A nanobody against a ribosomal subunit interface protein

An exposed β-sheet poses a mixed chemical problem. Its charged, polar and nonpolar side chains lie close together, and a partner must cover the nonpolar ones while compensating the others for the water they lose. The sheet in this case belongs to the ribosomal subunit interface protein from Planctomycetota, and the binder is a nanobody (VHH).

Target sequence: MELHIQTRRVNLDEATRELVERRFMFALDQFDGFVMNVDVILEDVNGPRGGVDKHCRVLASLRGGKYVKIEDQDADLISVVNRAADRLSQVVARELDRKRDKKGAHSSGSFAEEQQPE

Starting binder sequence: QVQLQESGGGLVQAGGSLRLSCAASERIDSDDSVGWFRQGPGKEREFAAAIRWSDGSTYYADSVKGRFTISRDNDKNTVYLQMNSLKPDDTAVYYCAALETSSSPFLGVSHVYDYWGQGTQVTVSS

In silico complex, binder last:
């Protein structure tokens, strides 16, 4: 898995950058070999003026040619990162289950339940 | 927020050429990419070409490679699509779009693009 963190109008010290990296690595560890590329884009829209101004966008490419986009915002950078990582993990889990269900359905006869023609 | 405006569309005979322009309302960030997408009648929107703003690297869909050329003018915040050897199958609404990353795996993926123009119609007659 290739993980890349970009910042736009946000200064991350090294410790915070490492924490963000670990958070996404931990969220995706169970999907080894399924997630190919992950870009995390962190942005401070309003800068020092405050408000709900930390944006986190996550782009992921999955094996099999599917793509995921997560967008979230919060006043707190760590909060938005944690929530985006959880949302990404949930979406990836659903895509992996869908892929396994298609394979399993094809070989196990699951097509008989929902997609059988009458 | 960047606004994009396409121009240069029109009616052209097969074998002809057109040049599309996409003007951005703000300076395009070096971390951005700009792409052209098209949607033909009854078809899904598909990738045509993209340019990475940092180094000017260009990317093309197989269906247009060798016929279309994407280029940029940094000073005018403008991207161009030179379309040569046009075919009736090239008939579509052409959209300019911007993506706030330069990562190659995402340049051809329409639904990850952040900003879109209104589109310009290109019609190629036989």
């Amino acid at each position: 898995m290739e993980l890349h963190i970009q910042t736009r109008r946000v200064n991350l010290d090294e410790a915070t950058r490492e924490l963000v990296e670990r958070r996404f690595m931990f969220a995706l560890d169970q999907f080894d070999g399924f997630v190919m590329n992950v870009d995390v884009i962190l942005e401070d829209v309003n800068g020092p003026r405050g408000g709900v101004d930390k944006h986190c966008r996550v782009l992921a490419s999955l094996r099999g040619g599917k793509y995921v986009k997560i967008e979230d915002q919060d006043a707190d950078l760590i909060s938005v990162v944690n929530r985006a990582a959880d949302r990404l993990s949930q979406v990836v889990a659903r895509e992996l289950d869908r892929k396994r269900d298609k394979k399993g359905a094809h070989s196990s006869g699951s097509f008989a339940e929902e997609q059988q023609p009458e | 927020q960047v606004q994009l405006q396409e121009s240069g569309g029109g009616l052209v005979q097969a074998g002809g050429s057109l040049r599309l322009s996409c003007a951005a309302s703000e300076r395009i960030d070096s971390d951005d990419s700009v792409g052209w997408f098209r949607q033909g009648p009854g078809k899904e929107r598909e990738f045509a070409a993209a340019i990475r703003w940092s180094d000017g690297s260009t990317y093309y869909a197989d269906s247009v490679k060798g016929r279309f050329t994407i280029s940029r003018d940094n000073d005018k915040n403008t991207v161009y699509l030179q379309m040569n050897s046009l075919k009736p199958d090239d008939t579509a609404v052409y959209y300019c779009a911007a993506l706030e990353t330069s990562s190659s795996p995402f340049l051809g993926v329409s639904h990850v693009y952040d900003y879109w123009g209104q589109g310009t119609q290109v019609t190629v007659s036989s």

Every structure here is predicted, and every binding outcome is inferred from those structures without measurement. Residues are numbered sequentially along each chain, not by an antibody scheme.

At the start, binder Asp29 and Asp32 in the CDR1 loop form salt bridges with target Arg8. In CDR3, Glu100 pairs with target Arg8 and Arg57, and Asp114 with target Arg57 and Lys69, while Phe106 lies across target Asn37, Asp39, Leu59, Ala60, Ser61 and Tyr67. Each trial mutates the running best, which is initially this starting binder.

1. What Thr101Pro does, in CDR3, is reduce predicted binding. Threonine hydrogen-bonds to target Gln6 and Asp39, whereas the proline variant cannot be placed reliably on the target. Proline lacks both the hydroxyl and the backbone NH and restricts the loop's shape, any of which could matter. The starting design stays.

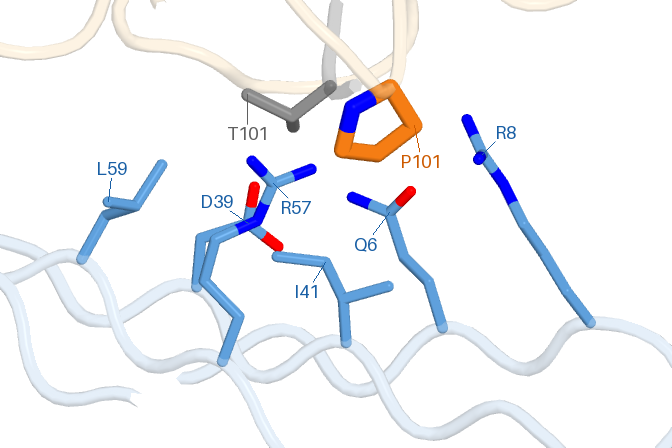
Thr101Pro near target Gln6 and Asp39, with the old side chain gray, the new one orange and target residues blue. These views use one predicted model apiece and draw its polar contacts as dashes; the text goes by what most predictions agree on, which may be fewer bonds.

2. The CDR3 combination Ser102Pro, Val109Ala, His111Pro and Val112Leu is predicted to bind more tightly than the running best. Val112 rests on target Leu59, while Leu112 lies against Tyr67 and makes a backbone hydrogen bond to Lys69. Ala109 preserves the packing on target Tyr67, and Pro111 gives up histidine's faint contact with that ring. Position 102 exchanges a glancing contact with target Gln6 for equally light ones with Asp39 and Leu59. Nearby, binder Ser103 gains a backbone hydrogen bond to target Asp39, and binder Thr101 trades its earlier hydrogen bonds for one to target Arg8 and packing against Gln6. The loop seems to settle differently on the sheet, though no single mutation can be credited. All four are carried forward.

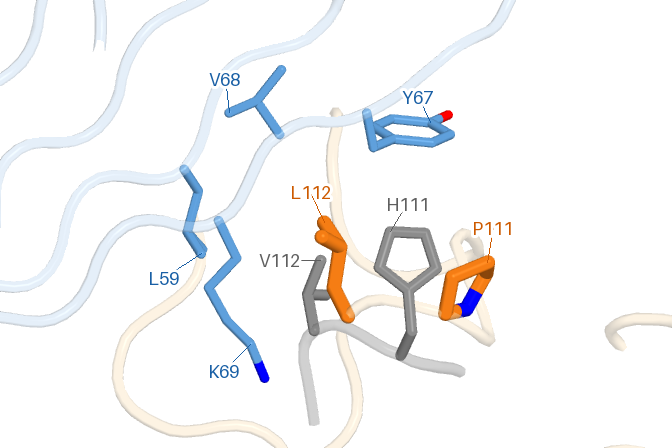
Val112Leu and His111Pro beside target Leu59, Tyr67 and Lys69.

3. In models of the complex, the variant with Asp31Thr in CDR1 and Leu99Glu, Phe106Ile and Leu112Tyr in CDR3 binds far less favorably than the running best. Beforehand, Asp31 pairs with target Arg8, Leu99 grazes target Arg57, Phe106 spans the sheet and Leu112 covers target Tyr67. No dependable arrangement emerges afterward. Losing a charge and replacing a flat ring with a branched chain are plausible costs, but they cannot be separated. The set is discarded.

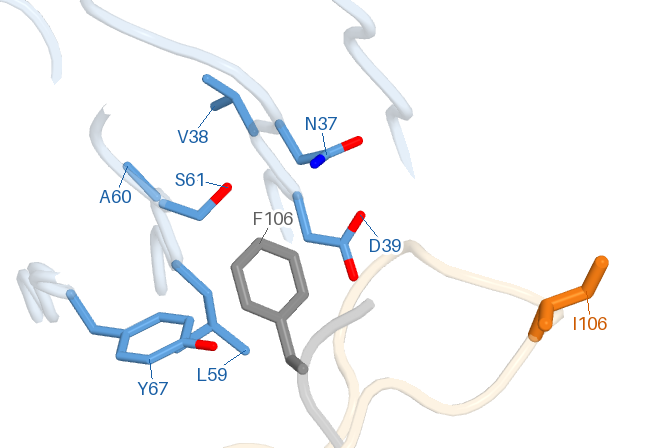
Phe106Ile, overlaid on the earlier design's pose, with target Asn37, Leu59 and Tyr67.

4. Glu100Phe, applied to CDR3, yields a looser predicted binder. In the running best, glutamate holds target Arg57 through a salt bridge and a backbone hydrogen bond. Phenylalanine only brushes target Arg8, Ile41 and Arg57, and binder Leu112 loses its backbone bond to target Lys69. The ion pair is apparently worth more than relief from the like charge of nearby target Glu43. Glu100 stays.

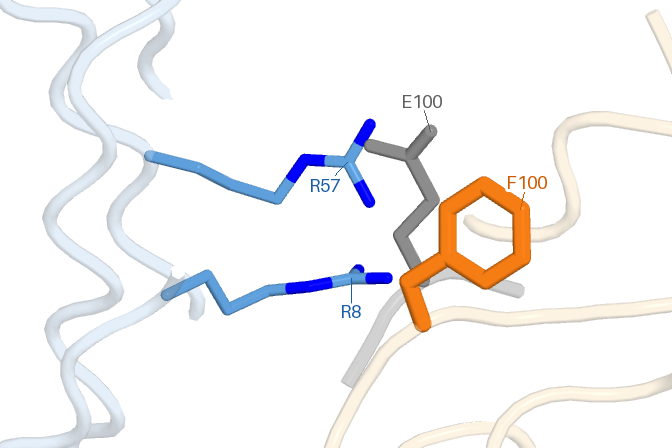
Glu100Phe beside target Arg8 and Arg57.

5. The effect of Thr101Pro in the revised CDR3 is to reduce predicted binding sharply. Threonine here lies against target Gln6 and Ile41, hydrogen-bonds to Arg8 and reaches Gln6 through a backbone bond. With proline, the binder has no well-defined position. Consecutive prolines at 101 and 102 may leave the loop too constrained to follow the sheet, and the mutation is dropped.

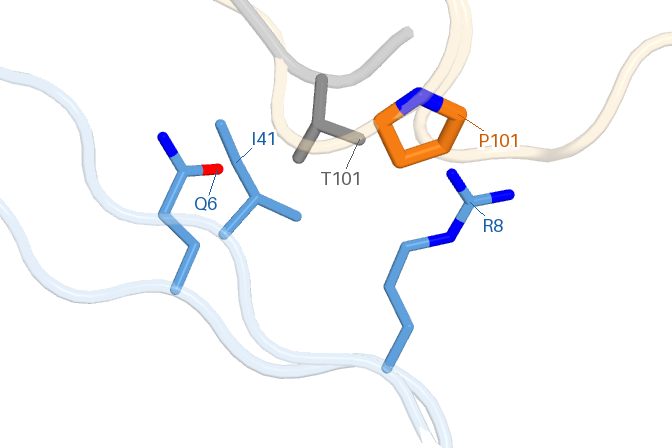
Thr101Pro, overlaid on the earlier design's pose, with target Gln6, Arg8 and Ile41.

6. Glu100Asp is expected to bind far more loosely than the running best. The charge is conserved, but the side chain is one methylene shorter, which may put the salt bridge to target Arg57 out of reach. The variant's placement is too uncertain to confirm this. Glutamate is retained.

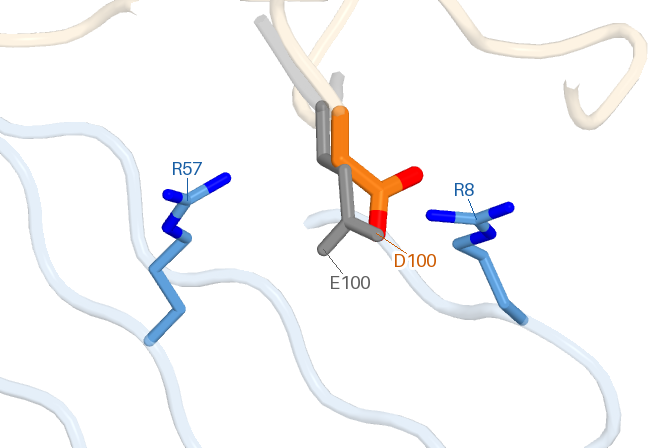
Glu100Asp, overlaid on the earlier design's pose, with target Arg8 and Arg57.

7. In the computed complex, the CDR3 variant Pro105Thr binds more favorably than the running best. Both residues lie against target Asn37, so the differences appear elsewhere. Binder Pro102, Pro111 and Leu112 gain packing on target Gln6, Tyr67 and Leu59, respectively. Meanwhile binder Asp29 stops packing against target Arg8, and binder Thr101 loses its packing on target Gln6 and its hydrogen bond to Arg8. Removing the proline ring may let the loop seat its nonpolar groups better. Thr105 is carried forward.

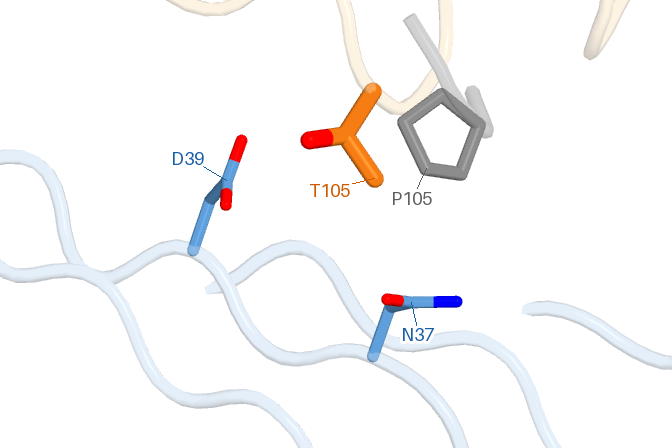
Pro105Thr beside target Asn37 and Asp39.

8. Asp31Ala in CDR1, together with Ser103Ile, Phe106Leu and Ala109Arg in CDR3, yields a much looser predicted binder. In the running best, Asp31 leans on target Arg8, Ser103 hydrogen-bonds to target Asp39, and Phe106 and Ala109 both meet target Tyr67. The mutations remove an acid, a hydroxyl and an aromatic ring and add a bulky cation. Without a trustworthy model of the new interface, the loss cannot be apportioned. None is kept.

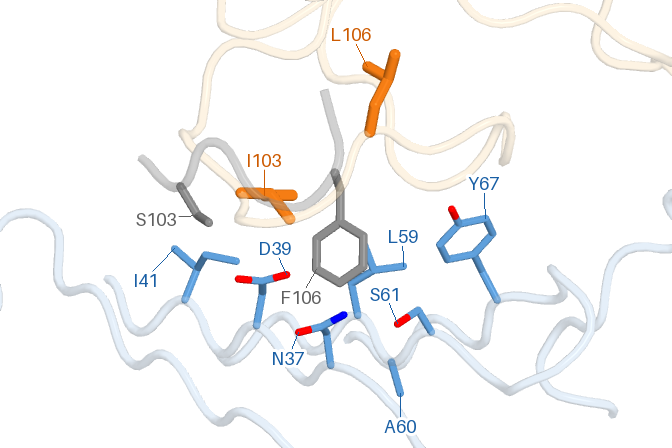
Phe106Leu and Ser103Ile near target Asp39, Leu59 and Tyr67.

9. What Glu100Asp does, with Thr105 now present, is weaken predicted binding. Aspartate keeps the salt bridge to target Arg8 and the backbone hydrogen bond to Arg57, but loses the salt bridge to Arg57. In CDR1, Asp31 takes over pairing with target Arg8 from Asp29 and Asp32. Glutamate's extra length appears necessary to serve both arginines, and it stays.

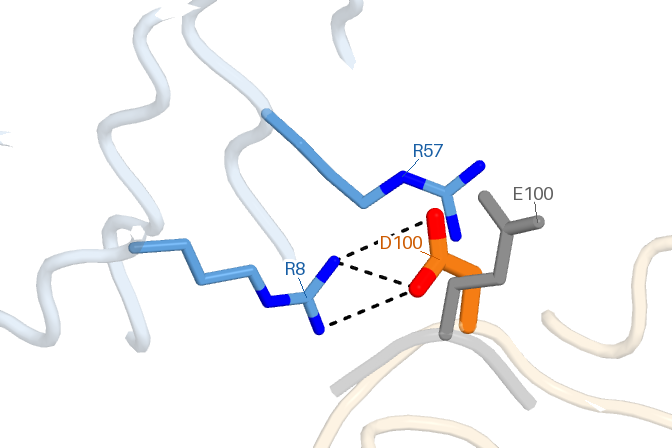
Glu100Asp with target Arg8 and Arg57.

10. The CDR3 set Thr101Leu, Pro102Gly, Phe106Leu and Tyr113Trp is predicted to bind far more loosely than the running best. Before mutation, Thr101 rests on target Leu59, Pro102 on target Gln6 and Ile41, and Phe106 on its broad patch, while Tyr113 skims target Lys69. The variant finds no convincing fit. Glycine may slacken the loop while leucine at 106 covers less of the sheet, although neither effect is isolated. The running best is unchanged.

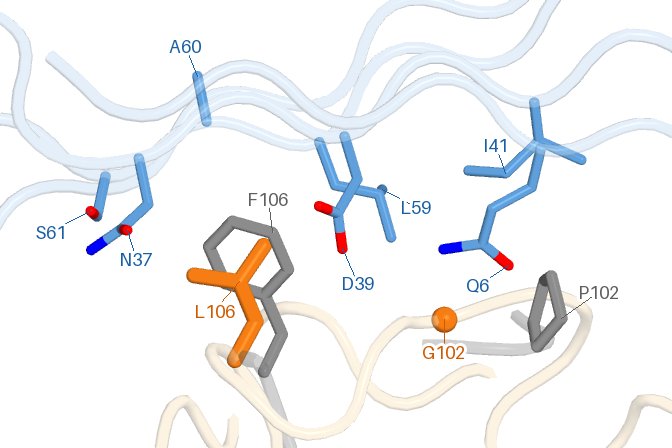
Phe106Leu and Pro102Gly near target Gln6, Asn37, Ile41 and Leu59.

11. When modelled with the target, the CDR1 variant Asp32Glu binds less favorably than the running best. Aspartate forms a salt bridge with target Arg8, but glutamate makes no lasting contact. Binder Asp31 picks up a bridge to that arginine, and binder Glu100 comes near the like charge of target Glu43. Here the longer acid seems to fit less well, which suggests that each position has its own preferred reach. Asp32 stays.

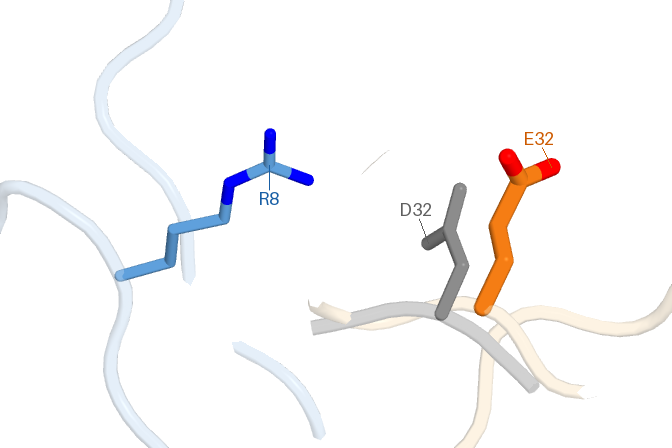
Asp32Glu beside target Arg8.

12. Thr101Pro, applied to the Thr105 design, yields a far looser predicted binder. Threonine's contact is now simply packing against target Leu59, yet proline again leaves the complex unresolved. Since proline fares poorly whichever contacts threonine makes, backbone geometry is a likelier cause than the loss of any particular hydrogen bond. Threonine is retained.

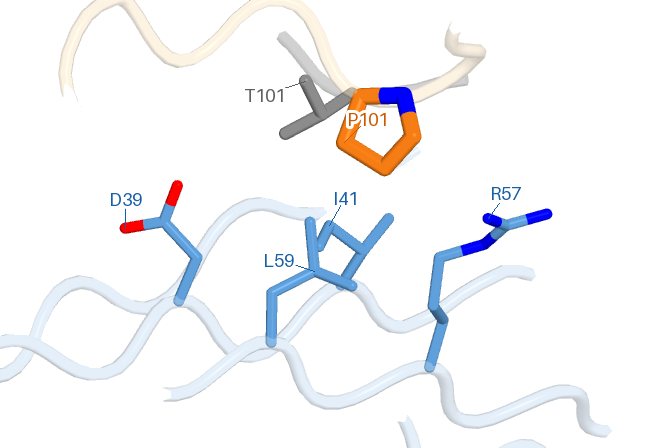
Thr101Pro near target Asp39, Ile41, Arg57 and Leu59.

13. The effect of Arg52Leu, in CDR2, is to strengthen predicted binding. Neither residue makes a persistent contact with the target, but binder Thr105 gains a hydrogen bond to target Asp39. The mutation may influence how CDR3 sits, or remove a positive charge unhelpful in approaching a site rich in basic residues. The contacts do not settle the cause. Leu52 is carried forward.

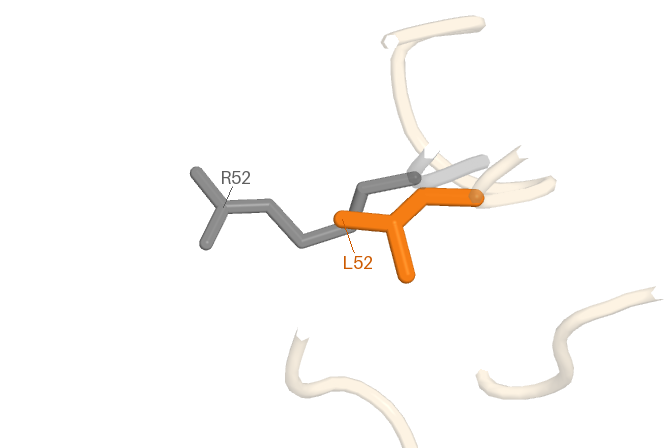
Arg52Leu, with no target residue close enough to be drawn.

14. Asp32Glu in CDR1, combined with Ser103Tyr, Ala109Leu and Tyr113His in CDR3, is expected to bind much more loosely than the running best. The original residues supply, in order, a salt bridge to target Arg8, a hydrogen bond to Asp39, packing on Tyr67 and a light touch on Lys69. The new contacts cannot be assigned with confidence. Asp32Glu is unfavorable alone in trial 11, and larger side chains at 103 and 109 may add crowding. The set is discarded.

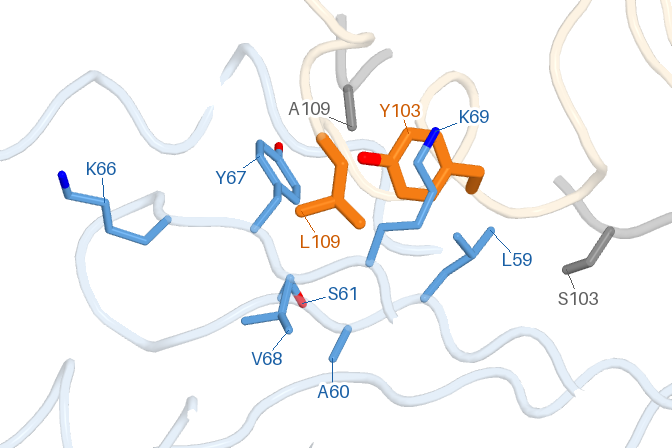
Ser103Tyr and Ala109Leu, overlaid on the earlier design's pose, with target Leu59, Ser61 and Tyr67.

15. In models of the complex, the CDR3 variant Gly108Ala binds about as favorably as the running best. Neither residue engages the target consistently, so the added methyl group seems to be tolerated without finding anything useful to cover. The running best keeps Gly108.

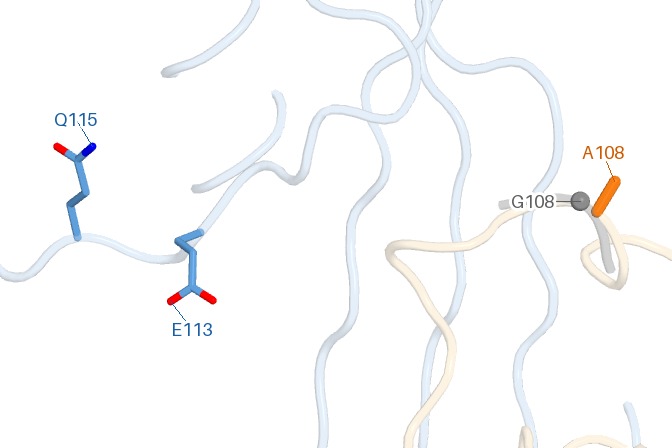
Gly108Ala with target Glu113 and Gln115.

16. Glu100Asp, Thr101Tyr, Phe106Arg and Leu112Glu, applied together to CDR3, yield a far looser predicted binder. Phe106 and Leu112 both cover target Leu59 and Tyr67, where charged replacements would probably be costly to bury. The set also shortens the acid that bridges target Arg8 and Arg57, and puts a large ring where Thr101 grazes target Ile41 and Leu59. No credible binding geometry remains to distinguish these effects, and none of the mutations is kept.

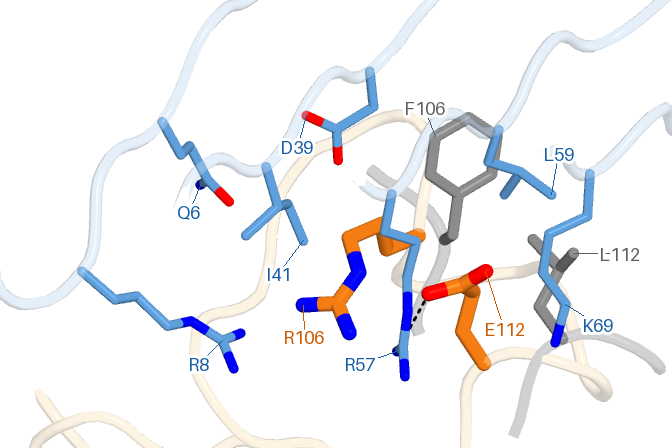
Phe106Arg and Leu112Glu with target Asp39, Arg57, Leu59 and Lys69.

17. What Glu100Asp does in the Leu52 design is reduce predicted binding. Aspartate pairs with target Arg8, but lies against Arg57 without a salt bridge and sits near the like charge of Glu43. Binder Asp31 gains a salt bridge and a backbone bond to target Arg8, while binder Asp29 loses its bridge there and binder Thr105 its hydrogen bond to target Asp39. As in trial 9, the shorter acid seems unable to span both arginines. Glu100 stays.

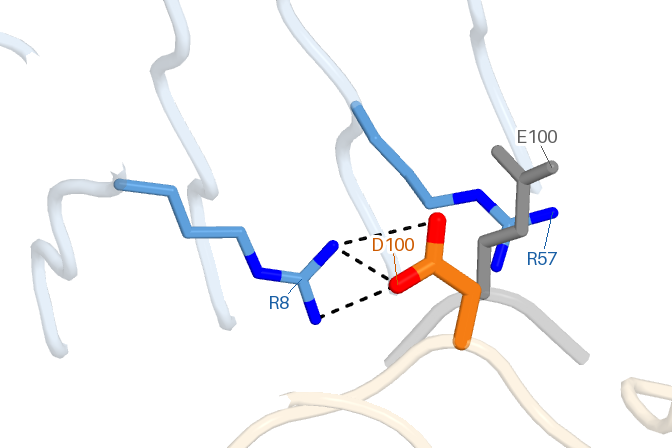
Glu100Asp near target Arg8 and Arg57.

18. The CDR3 set Leu99Phe, Glu100Asp, Ser104Ala and Pro111Leu is predicted to bind far more loosely than the running best. Beforehand, Leu99 lightly touches target Arg57 and Leu59, Glu100 bridges target Arg8 and Arg57, Ser104 has no regular partner, and Pro111 rests on target Tyr67. The variant's position on the target is uncertain. Glu100Asp probably contributes, given its behavior alone, but the share of the others is unknown. The set is dropped.

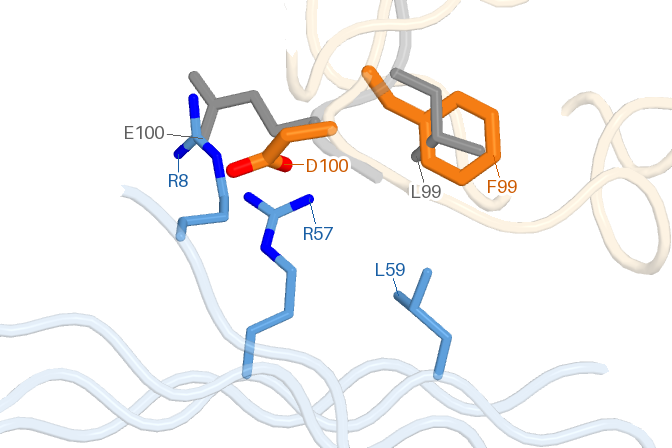
Glu100Asp and Leu99Phe, overlaid on the earlier design's pose, with target Arg8, Arg57 and Leu59.

The best design overall is that of trial 13, carrying Arg52Leu, Ser102Pro, Pro105Thr, Val109Ala, His111Pro and Val112Leu. It is predicted to bind far better than the starting design, and its interface is modelled with moderate confidence.

Final binder sequence: QVQLQESGGGLVQAGGSLRLSCAASERIDSDDSVGWFRQGPGKEREFAAAILWSDGSTYYADSVKGRFTISRDNDKNTVYLQMNSLKPDDTAVYYCAALETPSSTFLGASPLYDYWGQGTQVTVSS

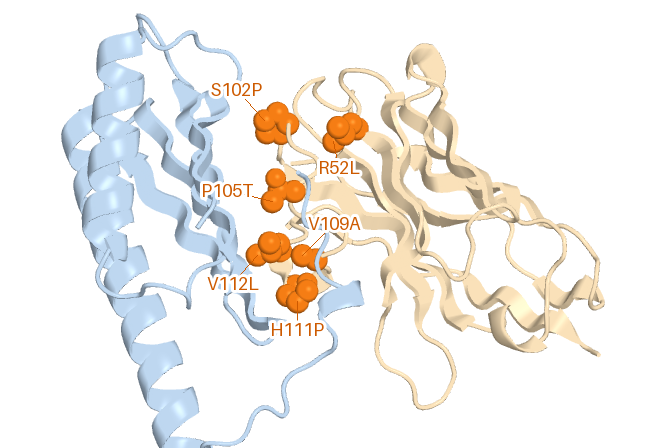
The whole final complex, with the target pale blue, the binder pale orange and side chains that differ from the start as orange spheres.

The predictions favor a binder that meets the target's basic residues with acids of suitable length. Glutamate at binder position 100 spans target Arg8 and Arg57, whereas aspartate is preferred at binder position 32 for pairing with Arg8. Binder Asp29 bridges target Arg8 and Arg9, and binder Asp114 bridges target Arg57 and Lys69 despite the nearby Glu71, though neither of these binder acids is tested by mutation.

Around target Leu59 and Tyr67, the models favor nonpolar cover from binder Phe106, Ala109, Pro111 and Leu112, the last also making a backbone bond to target Lys69. Phe106 has the broadest footprint, but it is only replaced alongside other residues, so the need for its ring is an inference. Between the charged and nonpolar regions, the favored design sets Pro102 against target Gln6 and Ile41 and offers the small hydroxyl-bearing Ser103 and Thr105 to target Asp39. Away from the interface, leucine is preferred to arginine at binder position 52.

The predictions disfavor proline at binder position 101, a shorter acid or an aromatic ring at 100, and a longer acid at 32. They also weigh against combinations that replace Phe106, enlarge Ser103 and Ala109, or put charges on the nonpolar patch. At this site, even an exchange that conserves charge can lower predicted affinity when it changes the side chain's reach.